# Side-chain swaps in a nanobody against a Coccidioides Cyanovirin-N domain

Our target is the Cyanovirin-N domain-containing protein from Coccidioides.

Target sequence: MPFRDFQKSSKDIQLLSEHILAAECEVPGGGYNHSEMDLDNCLGDDNGNFQWGGRNFHSHAHNIIFHPDEGVAHVPVLRADLDGGSKQSNVNLGERIGNVNGHLVFRW

Starting nanobody, numbered sequentially along the chain: EVQLVESGGGLVQPGRSLTLSCAASGFTVSTYLQGWYRQAPGKQRELVAAIFKDYTYYADSVKGRFTISRDNAKNSIYLQMNSLRPEDTALYYCAALDQATLYFYWGQGTQVTVSS

The predicted pose of the binder on its target:
Amino acid sequence: MPFRDFQKSSKDIQLLSEHILAAECEVPGGGYNHSEMDLDNCLGDDNGNFQWGGRNFHSHAHNIIFHPDEGVAHVPVLRADLDGGSKQSNVNLGERIGNVNGHLVFRW
Amino acid sequence: EVQLVESGGGLVQPGRSLTLSCAASGFTVSTYLQGWYRQAPGKQRELVAAIFKDYTYYADSVKGRFTISRDNAKNSIYLQMNSLRPEDTALYYCAALDQATLYFYWGQGTQVTVSS
């Protein structure tokens, strides 16, 4: 599915200002395009859990941590304490975000 | 207001062709991720084909038979469906995602029935 796993064709993956996903995304024919996506437009807080298709997660989040290359699967994980939760929540951003011709693209 | 209007569904025999159309208003189709989803009775909705800029995607079940296209002048996308099979019977939805705001829009759907 080309609308997921953006990390497999991107480098320099960052979380800017705690809510803006940025990466150098591979383009057809080689090279990279800088692309940014505001996660507040696609992530929310559902009683302490990250919610794809929600909005404004950042205003509900504390202790935000981003691991661009986590675990043996090398996945970009966002972690935070979300309002309404009793423990840290996490989400793999590769679940719904892909690289389409050098652009970060959200899959609904 | 974003609106998507599908047309072109109908009853056809196996092996025949149909073209679905989706007219868009309230946005420019060249800047959105657009696609066709389908839902058969008793099944979950599935992505059939999508288009974003110069990129096209097809589900394995339709690859080689279906073609998605875009006409910027008519602000429309199309799904050419060839070699139709009974298992292609479904309600087909046009969908659009604004990649800037990530708002998602559906049409009302158009029925395709493939049967002898």
């Amino acid at each position: 599915m080309p609308f997921r796993d953006f990390q497999k064709s991107s480098k320099d993956i960052q979380l800017l200002s705690e809510h803006i996903l940025a990466a150098e995304c591979e383009v057809p024919g080689g090279g990279y395009n800088h692309s940014e996506m505001d996660l507040d437009n696609c992530l929310g807080d559902d009683n302490g859990n990250f919610q794809w298709g929600g909005r404004n997660f950042h205003s509900h989040a504390h202790n935000i941590i981003f691991h661009p290359d986590e675990g043996v699967a090398h996945v970009p994980v966002l972690r935070a304490d979300l309002d309404g939760g009793s423990k840290q929540s996490n989400v793999n951003l590769g679940e719904r975000i892909g690289n389409v011709n050098g652009h970060l693209v959200f899959r609904w | 207001e974003v609106q998507l209007v599908e047309s072109g569904g109908g009853l056809v025999q196996p092996g025949r062709s149909l073209t679905l159309s989706c007219a868009a208003s309230g946005f420019t189709v060249s800047t959105y991720l657009q696609g066709w989803y389908r839902q058969a009775p008793g099944k979950q909705r599935e992505l059939v084909a999508a288009i974003f800029k110069d990129y096209t995607y097809y589900a394995d079940s339709v690859k080689g038979r279906f073609t998605i296209s875009r006409d910027n002048a008519k602000n429309s996308i199309y799904l050419q469906m060839n070699s139709l099979r009974p298992e292609d019977t479904a309600l087909y939805y046009c969908a659009a995602l604004d990649q800037a705001t990530l708002y998602f829009y559906w049409g009302q759907g158009t029925q395709v029935t493939v049967s002898s």

Every structure we discuss is a computed model of target and binder, so every binding outcome is a prediction rather than a measurement.

## 1. L102I

Status of L102I: predicted affinity drops below that of the starting design, which remains the current lead. In the binder's CDR3, L102 nestles against target M37, N41, C42 and F106. Isoleucine is just as greasy but branches closer to the backbone, so shape may matter here. The mutant has no reliable pose to let us check.

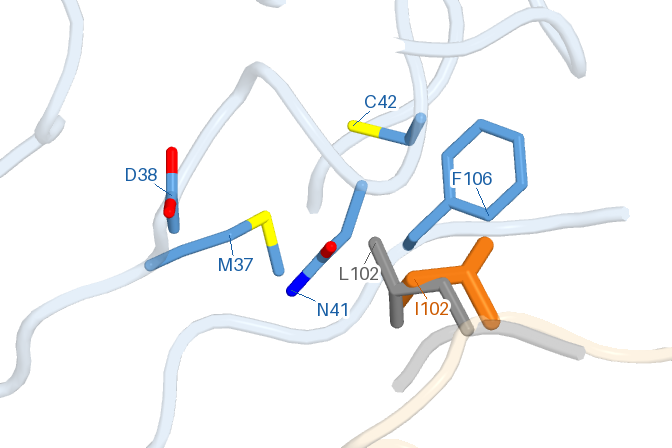
L102I, with the old side chain in gray, the new one in orange, and target M37, D38, N41, C42 and F106 in blue. Only one of the repeated predictions is pictured each time, with dashes for its possible hydrogen bonds; the description keeps to bonds found in a majority of the models.

## 2. L97N

With L97N in place, the binder is predicted to roughly match the current lead. This CDR3 leucine rests on target F106 and W108, whereas asparagine only grazes those residues and R107. Apparently a neutral polar side chain is tolerated despite the looser packing. With nothing gained, leucine stays.

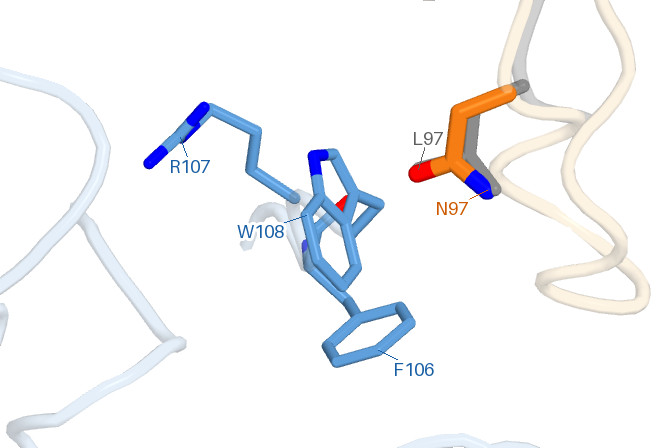
L97N beside target F106, R107 and W108.

## 3. F104E

The CDR3 swap F104E strengthens predicted binding. Glutamate lies against target W108, just as phenylalanine does, and the new contacts appear elsewhere: binder L33 and L97 reach target R107, and binder L47 reaches W108. Perhaps removing the ring lets the target's tail settle more closely. This mutant becomes the current lead.

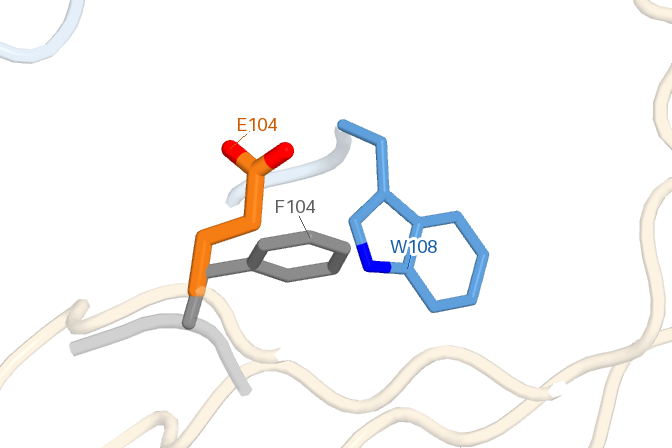
F104E next to target W108.

## 4. L97E

Our model suggests that L97E severely hinders recognition of the target. The lead's leucine now touches target F106, R107 and W108, while the glutamate mutant cannot be placed with confidence. Since asparagine is tolerated in the starting design, the likelier problem is a charge pressed against aromatic rings. We keep leucine.

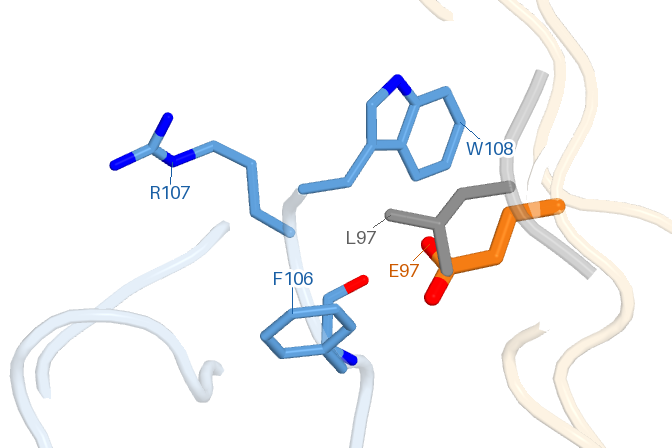
L97E with target F106, R107 and W108.

## 5. T101D

Status of T101D: modelled affinity is diminished, so the lead stands. Both threonine and aspartate at this CDR3 position hydrogen-bond to target R55 through their backbone. You might expect an acid to pair with that arginine, but no salt bridge appears. Elsewhere, binder Y55 loses contact with target F3, which may contribute to the decline.

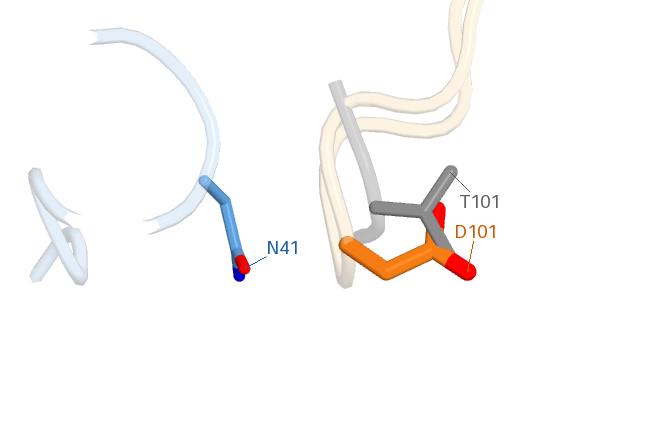
T101D near target N41.

## 6. K53Y

With K53Y in CDR2, the binder is expected to underperform the current lead. Either side chain leans on target H103, so the ring finds no new partner, and binder L33 lets go of target R107. A flexible lysine may simply be easier to accommodate, and it stays.

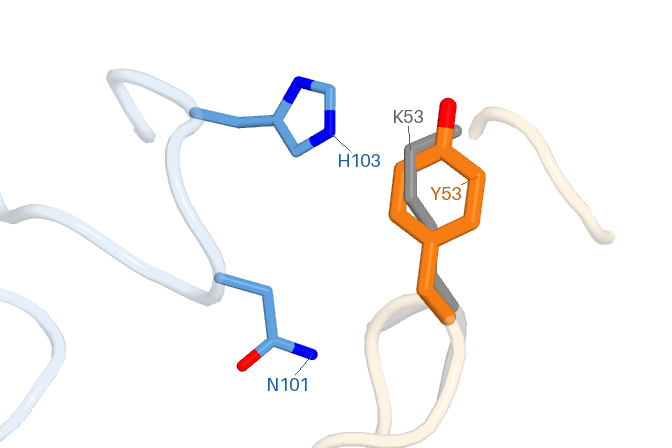
K53Y beside target N101 and H103.

## 7. L102W

Back in CDR3, L102W greatly weakens predicted binding and is set aside. Leucine's fit against target M37, N41, C42 and F106 gives way to a complex too uncertain to interpret. Taken with the isoleucine result, this suggests a site that is particular about shape, with too little room for an indole ring.

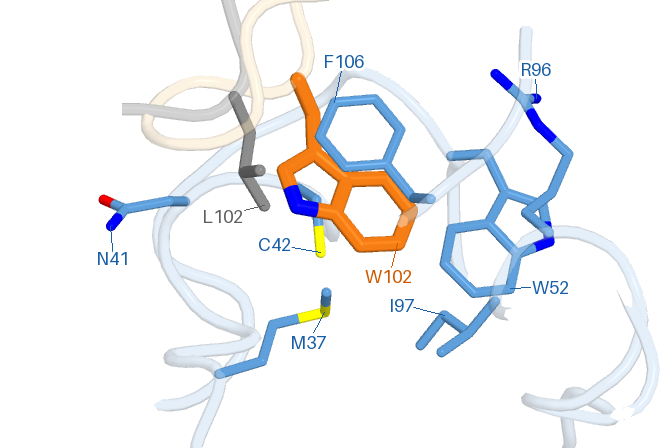
L102W among target M37, N41, C42, W52, R96, I97 and F106.

## 8. Y32A

Our model suggests that Y32A enhances recognition of the target. Neither tyrosine nor alanine at this CDR1 position makes a lasting target contact, yet binder E104 now forms a salt bridge with target R96. The effect is presumably indirect, with the smaller residue perhaps giving CDR3 room to adjust. The current lead is now F104E+Y32A.

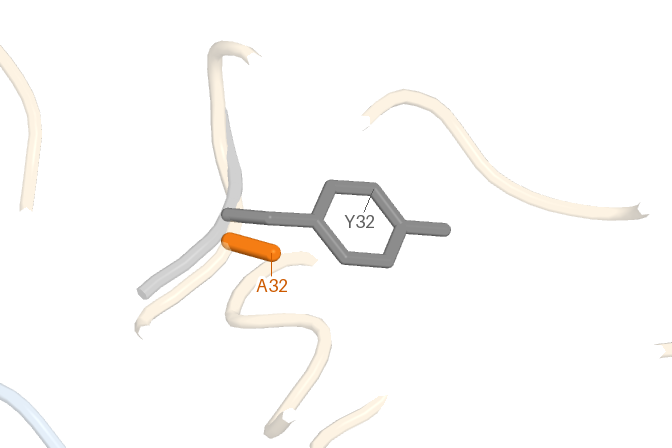
Y32A, with no target residue close enough to be drawn.

## 9. Y103R

Status of Y103R: computed affinity falls relative to the current lead. The CDR3 tyrosine lies against target R55. Arginine keeps that contact but brings two positive charges together, a possible cost. Binder Y55 gains a contact with target N101, apparently too little to compensate, and we keep tyrosine.

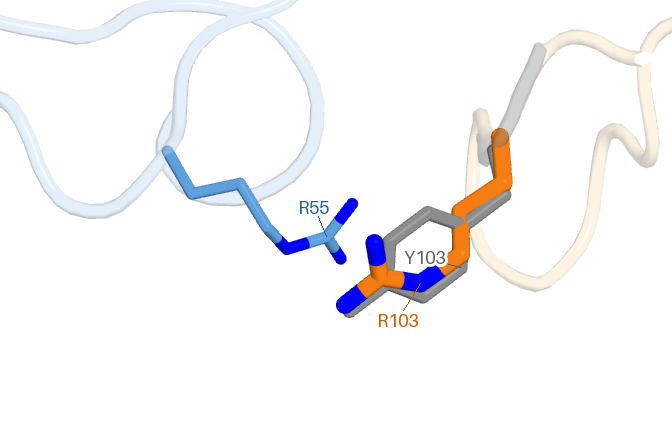
Y103R next to target R55.

## 10. L97D

With L97D in place, the binder falls far short of the current lead in our predictions. Aspartate touches target W108 and even hydrogen-bonds to it, but gives up leucine's contacts with F106 and R107. Binder L47 and A50 also come off W108, and L33 off R107. Both acids now point to negative charge being unwelcome here, so leucine remains.

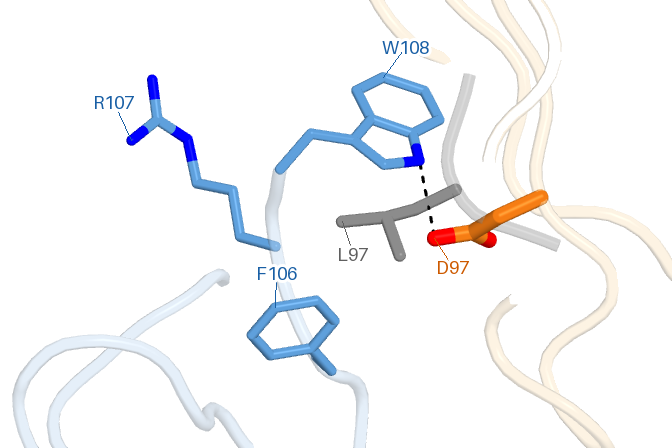
L97D alongside target F106, R107 and W108.

## 11. L33S

In CDR1, L33S sharply weakens predicted binding. The lead's leucine spans target F3, V105, R107 and W108, linking the two ends of the target chain. Small, polar serine probably cannot fill that space, although we have no trustworthy pose for it. The lead is unchanged.

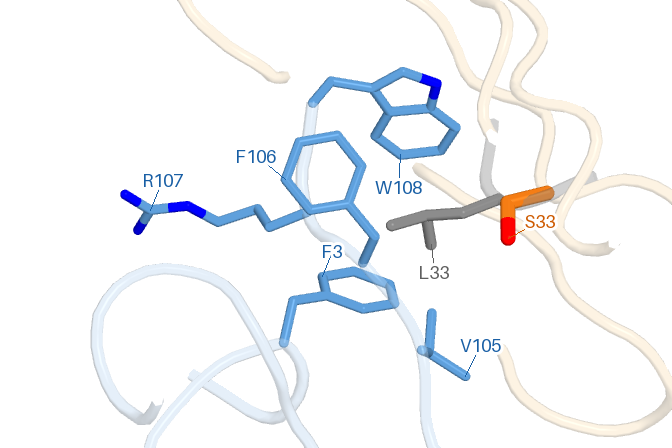
L33S with target F3, V105, F106, R107 and W108.

## 12. Q34M

Our model suggests that Q34M greatly enhances recognition of the target. Both glutamine and methionine at this CDR1 position merely brush target W108. What is new is a hydrogen bond from the backbone of binder A96 to W108. Position 34 usually faces into a nanobody's core, so methionine may pack better there and help position CDR3. We carry F104E+Y32A+Q34M forward.

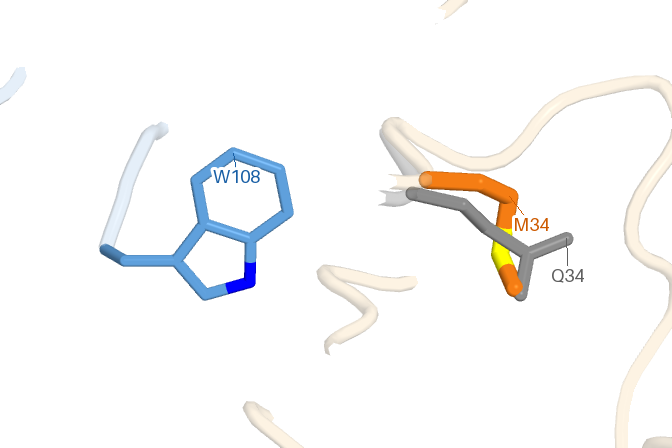
Q34M near target W108.

## 13. Y103K

Status of Y103K: predicted affinity is about the same, and the lead keeps its tyrosine. Lysine gives up the packing against target R55 and puts a positive charge nearby. Repulsion alone therefore cannot explain the arginine result. Perhaps lysine escapes the penalty because it does not press against R55.

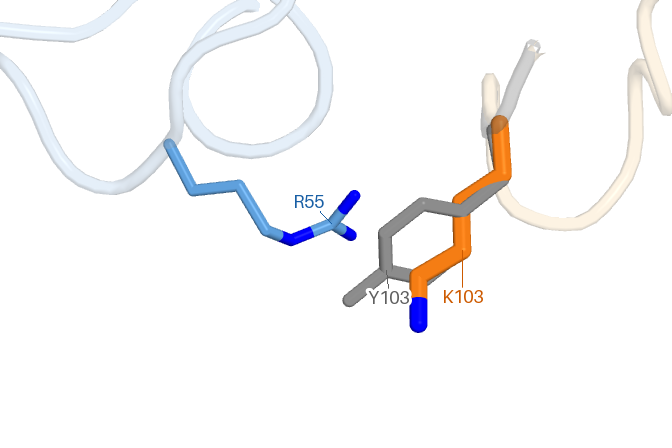
Y103K beside target R55.

## 14. E104D

With E104D in place, the binder is predicted to underperform the current lead by a wide margin. Aspartate still touches target W108, but the salt bridge to R96 is gone. Binder L33 also loses target V105, and L47 loses P2 and F3. The charge is identical, so glutamate's extra carbon of reach probably matters. Glutamate stays.

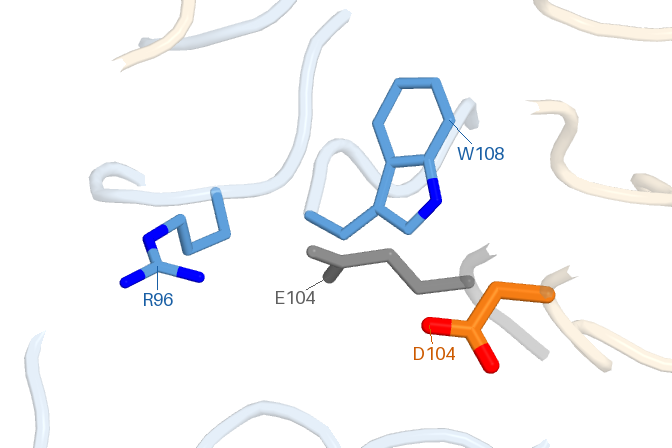
E104D with target R96 and W108.

## 15. Y57W

The CDR2 swap Y57W leaves predicted binding essentially as it is. Either ring covers target P2 and F3, though with tryptophan binder L47 slips off F3. This spot seems to accept a larger aromatic without rewarding it, so tyrosine remains.

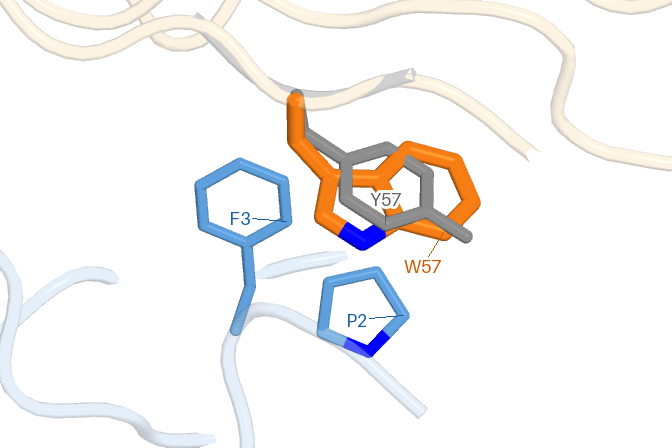
Y57W against target P2 and F3.

## 16. L102A

Our model suggests that L102A strongly hinders recognition. Alanine still meets target N41, C42 and F106 but no longer reaches M37. Binder E104 loses its salt bridge to target R96, and binder L47 loses P2. Smaller, larger and differently branched residues all fare worse here, which suggests a close fit to the leucine we keep.

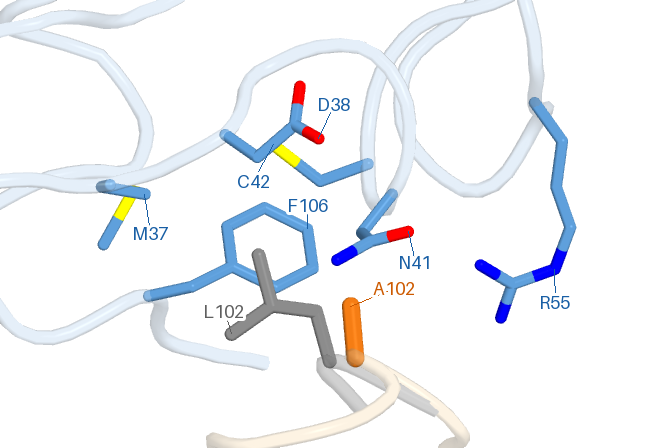
L102A among target M37, D38, N41, C42, R55 and F106.

## 17. Q99H

Status of Q99H: computed affinity is greatly diminished, and the lead holds. This CDR3 glutamine rests on target V105 and hydrogen-bonds to the backbone of F106. Histidine bonds to the backbone of target L104 instead. Binder L33 loses V105 and R107, and L47 loses P2, while binder Y55 and Y57 pick up target P2 and M1, respectively. Changing the bond's partner may pull the interface out of alignment.

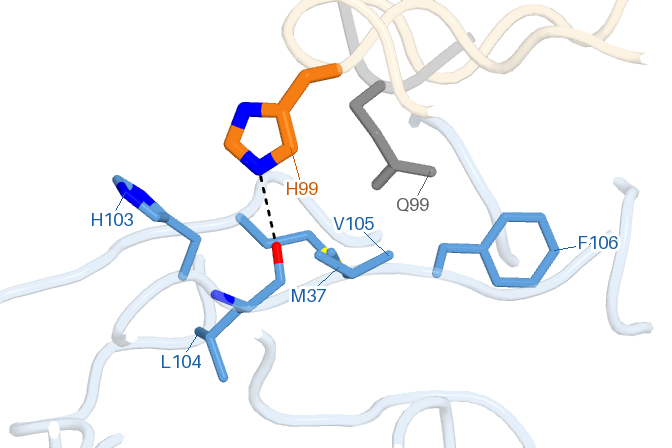
Q99H near target M37, H103, L104, V105 and F106.

## 18. L33I

With L33I in place, the binder is expected to trail the current lead badly. Isoleucine keeps target F3, V105 and W108 but misses R107. Binder F52 trades target H103 for F3, while binder L47 and Y57 both lose F3. Moving one branch seems to unsettle the surrounding cluster, so leucine stays.

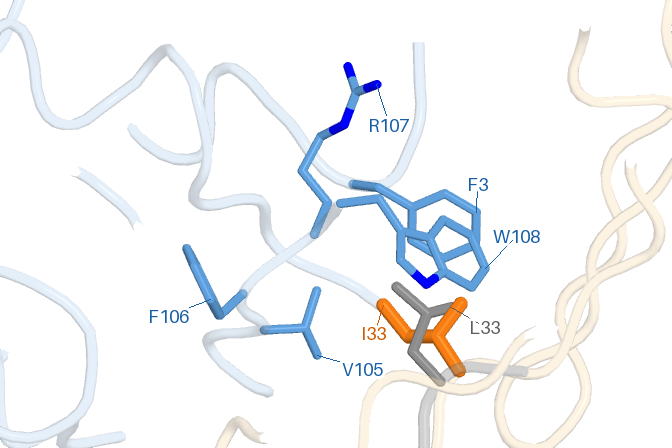
L33I beside target F3, V105, F106, R107 and W108.

## What this target wants

The best design overall is Y32A+Q34M+F104E, with a confidently modelled interface and far better predicted binding than the start.

Final sequence: EVQLVESGGGLVQPGRSLTLSCAASGFTVSTALMGWYRQAPGKQRELVAAIFKDYTYYADSVKGRFTISRDNAKNSIYLQMNSLRPEDTALYYCAALDQATLYEYWGQGTQVTVSS

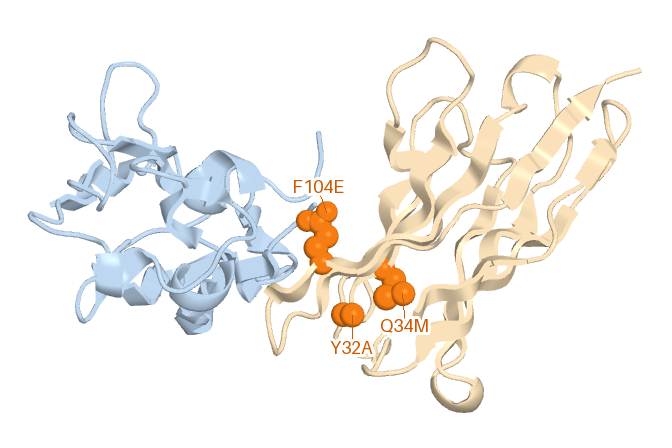
The final complex, with the target in pale blue, the binder in pale orange and the side chains of Y32A+Q34M+F104E as orange spheres.

The predictions favor a binder that surrounds target W108, here using L33, Y37, L47, A50, A95, L97, E104 and W106, plus a backbone hydrogen bond from A96. Nearby, the binder's CDR2 aromatics cover target P2, F3, V100, H103 and V105, with tyrosine or tryptophan serving about equally at binder position 57.

On the binder, they favor leucine at 33 and 102, where even isoleucine falls short. Glutamine at 99 bonds to the target backbone, and glutamate at 104 is long enough to reach target R96. Alanine at 32 and methionine at 34 appear to help indirectly, so look behind the contact surface as well.

They disfavor acids at 97, aspartate at 101 or 104, histidine at 99, tyrosine at 53 and arginine at 103, as well as shrinking 33 or resizing 102. For predicted binding to this target, the length and branching of a side chain can matter as much as its chemical class.